# Aromatic Rings in an Acidic Setting: Antibody Variants Against an IPExxxVDY Family Protein

The target was an IPExxxVDY family protein from a Cyclobacteriaceae bacterium. Its binding site poses a mixed chemical problem: exposed phenylalanine rings offer greasy surface, but acidic side chains crowd around them and a few lysines lie at the edge. A binder must cover the rings without leaving charges unpaired. The binder was an antibody Fv, with heavy-chain residues marked H: and light-chain residues L:, numbered sequentially along each chain. Structures and outcomes alike were computed; no binding was measured, so every gain or loss below is a prediction.

Target sequence: MSKKKLEVEVGVEAAVIGVVSSLKDYKLAWKINQVFKIELILDEDLVISMANNTNVIVSNYCYQTDFLKINLIRNKGMDQTKATYLVPELPQIDFFMLITGEEFFMDVEEAVSKLKELEGVSFVQLIDISKLKSKDNFIF

Starting binder: VH: QVQLVQSGAEVKKPGSSVKVSCKASGGTISKYYVSWVRQAPGQGLEWMGGILPIKGTINYAQKFQGRVTITADESTSTAYMELSSLRSEDTAVYYCARGRGPHYSYYAAYWGRGTLVTVSS VL: DIQMTQSPSTLSASVGDRVTITCRASEGFLTPVAWYQQKPGKAPKLLIYKNKILQSGVPSRFSGSRSGTEFTLTISSLQPDDFATYYCQQMSEPSSTFGGGTKVEIK

The two are predicted to dock like this:
Amino acid sequence: MSKKKLEVEVGVEAAVIGVVSSLKDYKLAWKINQVFKIELILDEDLVISMANNTNVIVSNYCYQTDFLKINLIRNKGMDQTKATYLVPELPQIDFFMLITGEEFFMDVEEAVSKLKELEGVSFVQLIDISKLKSKDNFIF
Amino acid sequence: QVQLVQSGAEVKKPGSSVKVSCKASGGTISKYYVSWVRQAPGQGLEWMGGILPIKGTINYAQKFQGRVTITADESTSTAYMELSSLRSEDTAVYYCARGRGPHYSYYAAYWGRGTLVTVSS
Amino acid sequence: DIQMTQSPSTLSASVGDRVTITCRASEGFLTPVAWYQQKPGKAPKLLIYKNKILQSGVPSRFSGSRSGTEFTLTISSLQPDDFATYYCQQMSEPSSTFGGGTKVEIK
């Protein structure tokens, strides 16, 4: 399986928001679409190669405009025989919202606030990806 | 330093069309959003629409949908705005504006001097 | 379409006054706003982008903030160069809306 890569232009930044929710991915995506007035659509699963020849496969919802890309990404892998995570050091996080592209078209503080208001979302946190051991897994 | 040079003032009759040009000098428009904003005498700013040439994206304000056509010629670094079925209420100064940079394209940091369009019978 | 209601429409103030201008959106949106200054006979000038970041060359007496659907431009100590009309602008693809403007006049 090939790994999808995001290409980030010079001067374009990324934000990662952690979301704790027992909602199914399609339901969370639908709720986000209603409140954010966007169109997250199921995209190809992300396949991340890990050490010891294992892969983590996670669902990926995507919304993209000319200036902004938003991904809603499940943390826990689809392999039900063992617990695998996109970000193993944060196993309590159910989903990541990745915001890439021109940062001035998304007010990240307002996005966090709106996510906290969603029914079925119990915790929301802006993640400092520079402090994660798994930070390169968001380069896809 | 980019400068936006607009075409000259025009006097038009009701029912006709006007096409205003906006040429970028000392820069390009291809990677930047170019907005069109008008201002009637004594009134505020009114966004009409814009274009991002490299993506082929064109946006129109709902009020002008069907009357406005925005285009760009990347080879000459020139954007155009054409407004049809002119009425006296369309008398205004028409500005073009270019985005701050590729990362802040919607924030209009560079403005033309404006083109006065007068619609009178 | 998101409407931006700007208040006050006209404000009389003296040099040194603290001036506050407010834009309220008709509905929520997740993009930041910009603020522009315009003097008579001139094109608008970008002051603030991303709610609160000053454009190059803009004095530090200008500041901006957001709380939900309310956006605020503040001039901490009004100077003679600040008598102008101010506009907020929202951008929520595929459209954009300016506020109605606030004219700041000398008292």

## CDR-H2 and CDR-H3 Around Phe67

The first variant combined H:L52Y in CDR-H2 with H:S105T and H:Y107I in CDR-H3. In the parent sequence, H:Leu52 and H:Ser105 packed against target Phe67, while the side chain of H:Tyr107 hydrogen-bonded to the backbone of target Phe104 and lay against that residue. Predicted affinity was essentially unchanged, and the parent sequence was kept. H:Tyr52 and H:Thr105 still covered Phe67, but H:Ile107 made no steady contact. Phe67 probably accepts either an aliphatic or an aromatic neighbor; the lost contact at H:107 either mattered little or was offset.

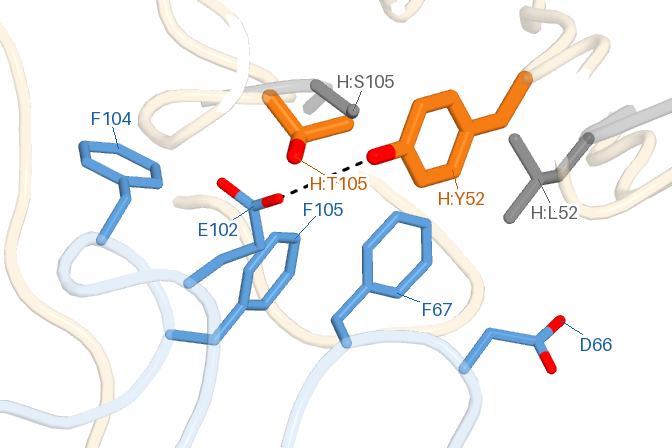
H:L52Y and H:S105T near target Asp66, Phe67 and Phe104, with the old side chains in gray, the new ones in orange and target residues in blue. These views use one predicted model apiece and draw its polar contacts as dashes; the discussion ignores those that don't recur across predictions.

The next variant carried H:H103G in CDR-H3 and L:T31S in CDR-L1. H:His103 had only grazed target Val10, Gly11 and Glu102, whereas L:Thr31 packed on target Phe105. The score showed no real difference, so the parent sequence stayed in place. H:Gly103 touched nothing steadily, and L:Ser31 kept its place against Phe105. A marginal contact was lost and one small hydroxyl side chain replaced another, which may be why little changed.

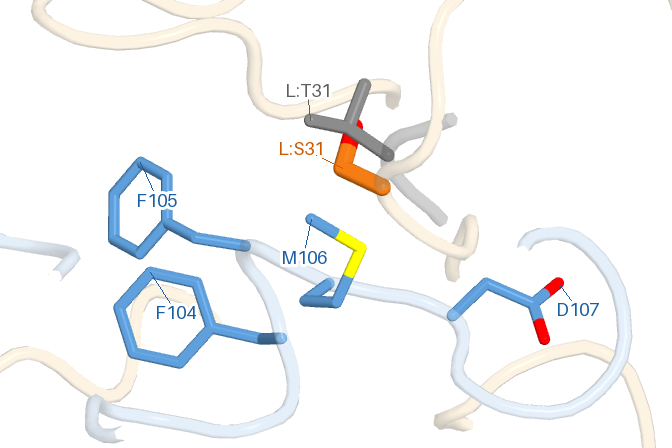
L:T31S beside target Phe104, Phe105, Met106 and Asp107.

Two neighboring CDR-H3 substitutions followed, H:G101Q and H:P102D. H:Gly101 had no steady target contact, and H:Pro102 made only a slight one with target Glu102. In silico, this variant performed on a par with the parent sequence, which was retained. H:Gln101 still reached nothing, while H:Asp102 brushed target Glu9. Both side chains seemed to sit at the fringe, with little to gain or lose.

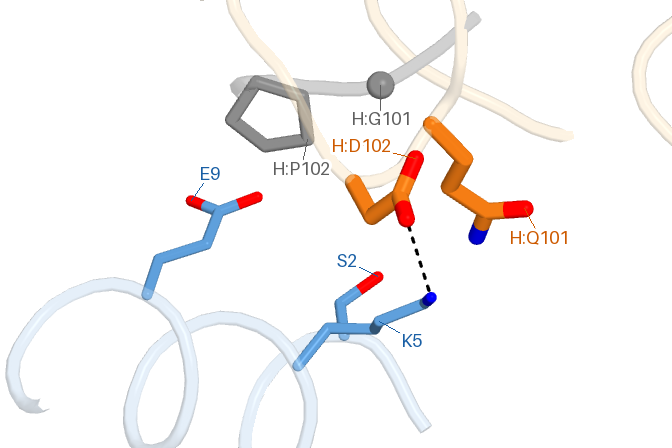
H:P102D and H:G101Q near target Ser2, Lys5 and Glu9, with the old binder laid onto the new pose.

## CDR-L1 and Its Neighbors

H:L52D was then paired with L:P32S. H:Leu52 packed on target Phe67 from CDR-H2, and L:Pro32 in CDR-L1 packed on target Phe104, Met106 and Asp107. The variant was far inferior by the score, and the parent sequence was kept. The model settled on no reliable placement, so the new contacts could not be read. Both substitutions replaced nonpolar side chains with polar ones, a plausible source of the loss, but the pair does not show which mattered more.

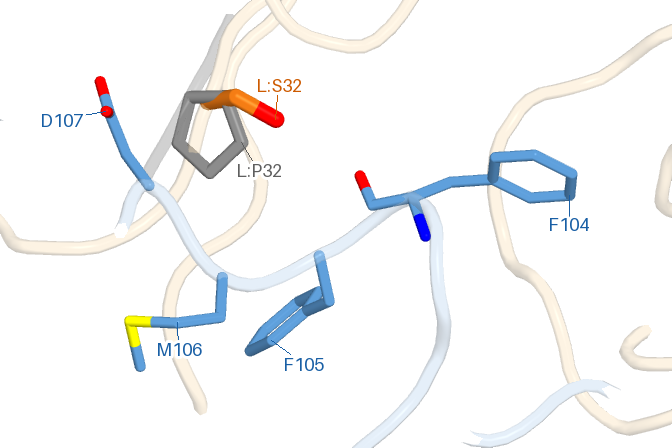
L:P32S beside target Phe104, Phe105, Met106 and Asp107.

Another variant joined H:P102F to L:L30W. H:Pro102 had its slight contact with target Glu102. L:Leu30, in CDR-L1, packed on target Phe36, Met106 and Glu110 and shared a backbone-to-backbone hydrogen bond with target Asp107. A large predicted loss followed, leaving the parent sequence unchanged. Again the modelled position was too uncertain to assign contacts. Tryptophan is much bulkier than leucine and may not have fitted at L:30, though H:Phe102 could also have contributed.

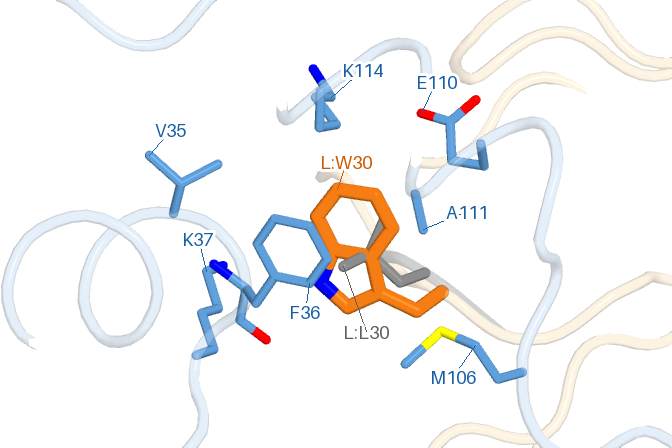
L:L30W among target residues including Phe36, Met106, Glu110 and Ala111.

The following variant brought together H:G101F and H:Y106F in CDR-H3 and L:N51H in CDR-L2. H:Gly101 touched nothing steadily, H:Tyr106 packed on target Phe67 and Phe105, and L:Asn51 hydrogen-bonded to target Asp107. It was predicted to bind worse, and the parent sequence remained. With no trustworthy pose, the cause stayed open; the jump in size from glycine to phenylalanine is one possibility among the three changes.

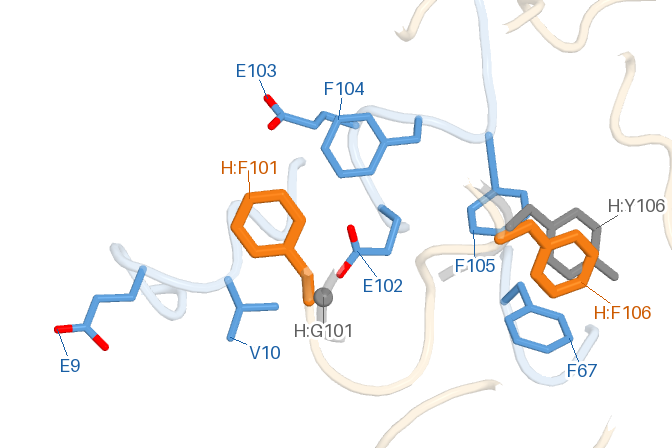
H:Y106F and H:G101F near target residues including Phe67, Glu103, Phe104 and Phe105.

## The Acidic Edge: H:107, L:28 and L:93

H:Y107R was combined with L:G28Y in CDR-L1. The H:Tyr107 side chain hydrogen-bonded to the backbone of target Phe104 and packed on that residue; L:Gly28 merely skimmed target Lys37. This variant outperformed the parent sequence in silico, so H:Arg107 and L:Tyr28 were carried forward. H:Arg107 formed a salt bridge with target Glu103, while L:Tyr28 hydrogen-bonded to target Glu110 and packed on Glu110 and Lys114. Both new side chains offered partners to acidic residues, which may explain the gain, though their shares could not be separated.

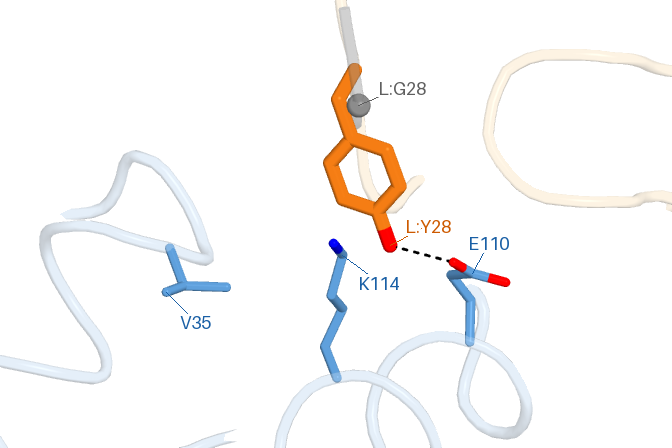
L:G28Y beside target Val35, Glu110 and Lys114.

From this new parent sequence, a variant took H:P102E, H:Y106H and L:E93K. H:Pro102 now had no steady contact, H:Tyr106 packed on target Phe105, and L:Glu93 in CDR-L3 hydrogen-bonded to target Thr65 while packing on Thr65 and Phe67. Predicted affinity fell, and the parent sequence was kept. H:Glu102 grazed target Gly11 and Glu102, and H:His106 still covered Phe105, but L:Lys93 only skimmed Phe105. The lost contacts with Thr65 and Phe67 are a likely contributor, although all three substitutions changed together.

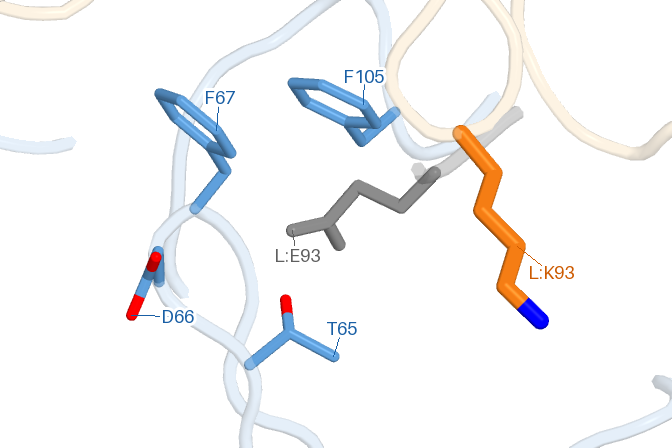
L:E93K near target Thr65, Asp66, Phe67 and Phe105.

L:L30I and L:E93P came next. L:Leu30 retained its packing on target Phe36, Met106 and Glu110 and its backbone pairing with Asp107; L:Glu93 still bonded to Thr65 and packed on Thr65 and Phe67. The variant underperformed in silico, and neither substitution was adopted. L:Ile30 preserved every one of those contacts and added target Ala111, while L:Pro93 packed on Phe67 and Phe105 without the hydrogen bond to Thr65. Proline's side chain cannot make such a bond, which may account for some of the loss; an effect at L:30 was not excluded.

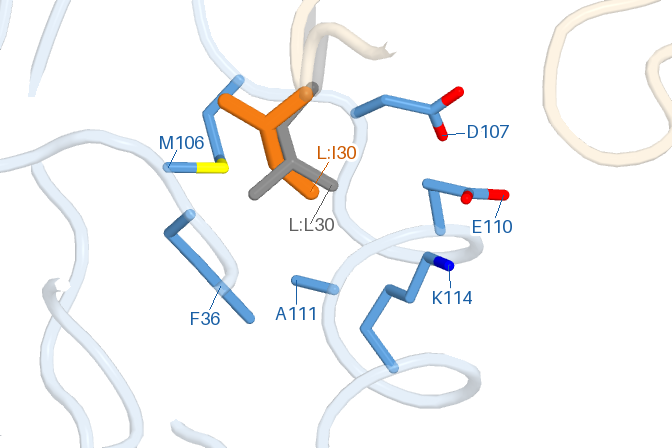
L:L30I among target residues including Phe36, Met106, Asp107 and Glu110.

## The Phe67 Face and Its Flanks

One variant united H:Y33N in CDR-H1 with H:H103L. H:Tyr33 packed on target Phe67, and H:His103 packed on target Val12. By the score it was inferior, and the parent sequence stood. H:Asn33 made no steady contact, whereas H:Leu103 kept Val12 and gained target Glu102. Elsewhere, L:Leu30 exchanged Glu110 for Ala111 and L:Lys50 gained Phe104. Loss of an aromatic ring beside Phe67 is the simplest explanation, but H:H103L was present too.

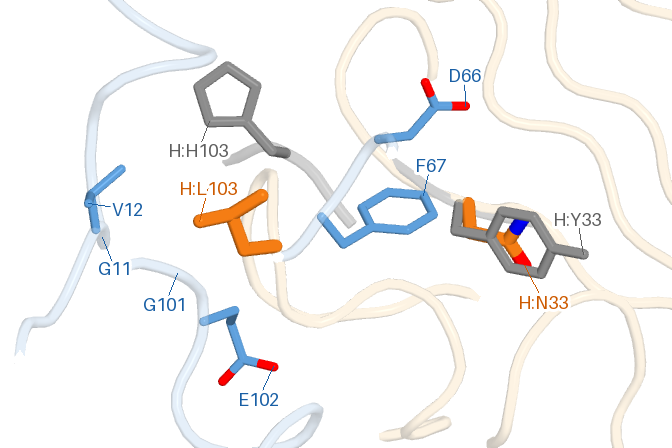
H:H103L and H:Y33N near target residues including Val12, Phe67 and Glu102, with the old binder laid onto the new pose.

Three light-chain substitutions were then combined: L:P32R, L:K50V and L:E93D. L:Pro32 packed on target Met106 and Asp107; L:Lys50 in CDR-L2 formed a salt bridge with target Glu13 and packed on Glu103; L:Glu93 held Thr65 and Phe67. A predicted loss resulted, and the parent sequence was retained. The L:Arg32 side chain hydrogen-bonded to the backbone of Glu103 and Met106 and packed on Glu103, Phe104, Met106 and Asp107. L:Asp93 kept its earlier contacts and added Phe105. L:Val50 still packed on Glu103 but, being uncharged, lost the salt bridge, a possible reason for the decline despite the contacts gained elsewhere.

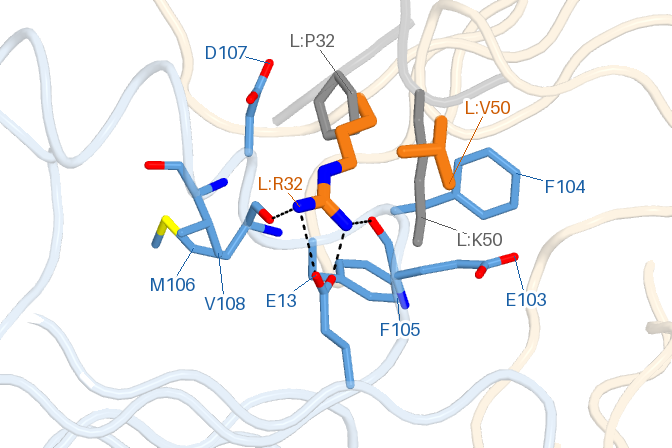
L:P32R and L:K50V near target residues including Glu13, Glu103, Met106 and Asp107.

H:T57K in CDR-H2 was paired with H:Y106F. H:Thr57 hydrogen-bonded to target Asp66 and packed on it, and H:Tyr106 packed on Phe105. This variant, too, was predicted to bind worse, so the parent sequence did not change. H:Lys57 packed on Asp66 and formed a salt bridge with it, while H:Phe106 moved its packing to Phe67. These contacts do not explain the result.

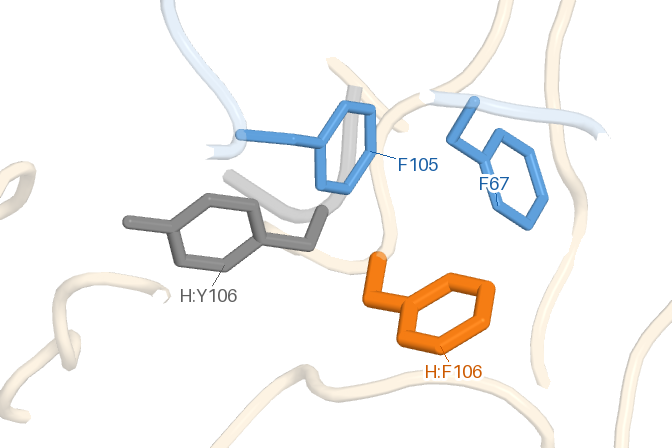
H:Y106F beside target Phe67 and Phe105.

## CDR-H3 and the Tip of CDR-L1

H:Y104L, L:Y28G and L:N51Q were introduced together. The H:Tyr104 side chain hydrogen-bonded to the backbone of target Asp66 and packed on Phe67 and Glu102, while its own backbone bonded to Glu102. L:Tyr28 held Glu110 and Lys114, and L:Asn51 hydrogen-bonded to Asp107. Predicted affinity dropped sharply, and the parent sequence was kept. No dependable pose emerged. Leucine and glycine removed two aromatic, hydrogen-bonding side chains, a plausible but unseparated cause.

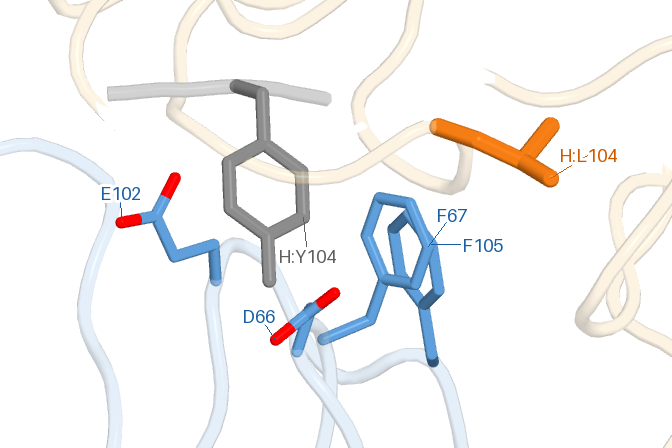
H:Y104L near target Asp66, Phe67, Glu102 and Phe105, with the variant laid onto the earlier design's pose.

H:T57S was next joined to L:Y28L. H:Thr57 bonded to and packed on target Asp66; L:Tyr28 bonded to Glu110 and packed on Glu110 and Lys114. The outcome was a predicted loss, with the parent sequence retained. H:Ser57 kept the hydrogen bond but not the packing, and L:Leu28 kept only Lys114. H:Tyr104 and L:Lys50 each gained Phe104. Leucine has no polar group to bond with Glu110, which may have contributed, as may the smaller side chain at H:57.

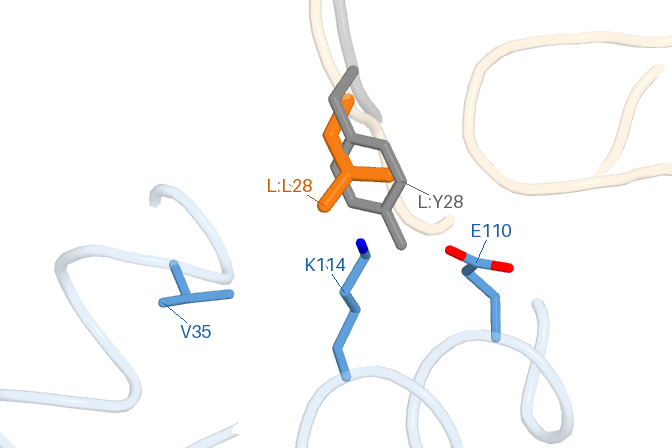
L:Y28L beside target Val35, Glu110 and Lys114.

A further variant combined H:Y106D, L:Y28W and L:T31Y. H:Tyr106 packed on target Phe105, as did L:Thr31, while L:Tyr28 again held Glu110 and Lys114. The variant was far superior by the score, and all three substitutions entered the parent sequence. H:Asp106 made no steady contact. L:Trp28 packed on Val35, Phe36, Glu110 and Lys114 and kept the hydrogen bond to Glu110; L:Tyr31 still packed on Phe105. The pose shifted: L:Glu27 gained a salt bridge with Lys37, but H:Arg107 lost Glu103, L:Leu30 lost Glu110 and L:Lys50 lost Glu13. The broader aromatic surface at L:28 may have helped, though the shift and the other substitutions prevent a firm assignment.

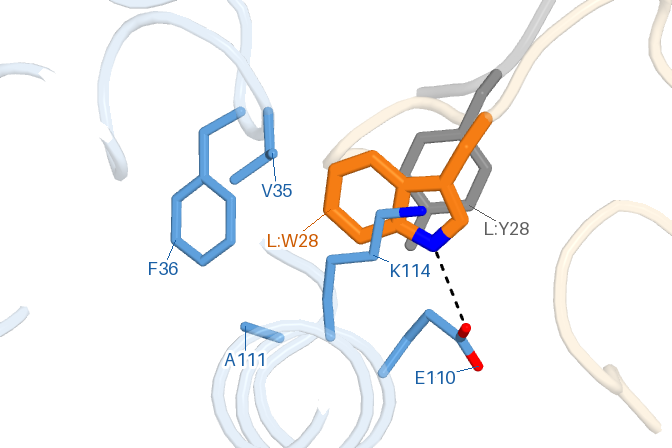
L:Y28W among target Val35, Phe36, Glu110, Ala111 and Lys114.

## The Best Design

That variant was the best overall, with a large predicted gain over the starting design and a confidently modelled interface. It differed from the start by H:Y106D, H:Y107R, L:G28W and L:T31Y. In its pose, H:Arg107 packed on target Phe67 and Phe105, and L:Lys50 formed a salt bridge with Glu103.

Final binder: VH: QVQLVQSGAEVKKPGSSVKVSCKASGGTISKYYVSWVRQAPGQGLEWMGGILPIKGTINYAQKFQGRVTITADESTSTAYMELSSLRSEDTAVYYCARGRGPHYSDRAAYWGRGTLVTVSS VL: DIQMTQSPSTLSASVGDRVTITCRASEWFLYPVAWYQQKPGKAPKLLIYKNKILQSGVPSRFSGSRSGTEFTLTISSLQPDDFATYYCQQMSEPSSTFGGGTKVEIK

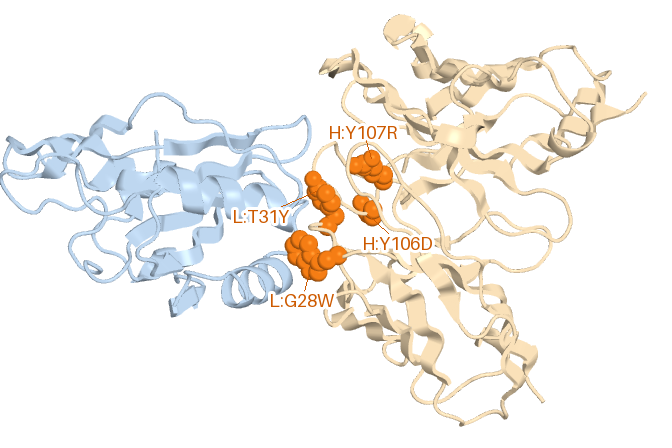
The whole final complex, with the target in pale blue, the binder in pale orange and the side chains that differ from the start as orange spheres.

## What This Target Wants From a Binder

The predictions favor a large aromatic side chain at L:28 that can also hydrogen-bond to target Glu110: tyrosine and then tryptophan appeared in improved designs, while leucine and glycine appeared in weaker ones. Around Phe67, they favor tyrosine at H:33 and a nonpolar or aromatic residue at H:52, where aspartate is best avoided. Tyrosine at H:104 also looks worth keeping. Against Phe105, L:31 accepted threonine, serine and tyrosine.

Leucine at L:30 and proline at L:32 appear safest, as every replacement occurred in a weaker variant. The same holds for threonine at H:57, asparagine at L:51 and glutamate at L:93, although L:E93D kept its contacts and may be harmless. Lysine at L:50 suits the nearby acids, and the unvaried L:Lys52 and L:Arg66 paired with Glu109 and with Asp107 and Glu110, respectively.

CDR-H3 was less clear. Arginine at H:107 came with a gain, but its salt bridge did not persist, and isoleucine had been neutral in the starting design. H:106 seems not to need a target contact, since aspartate there made none in the best design. H:101 and H:102 tolerated modest polar changes, but phenylalanine at either came with losses. Because most substitutions were made in combination, these preferences remain predictions to be tested singly.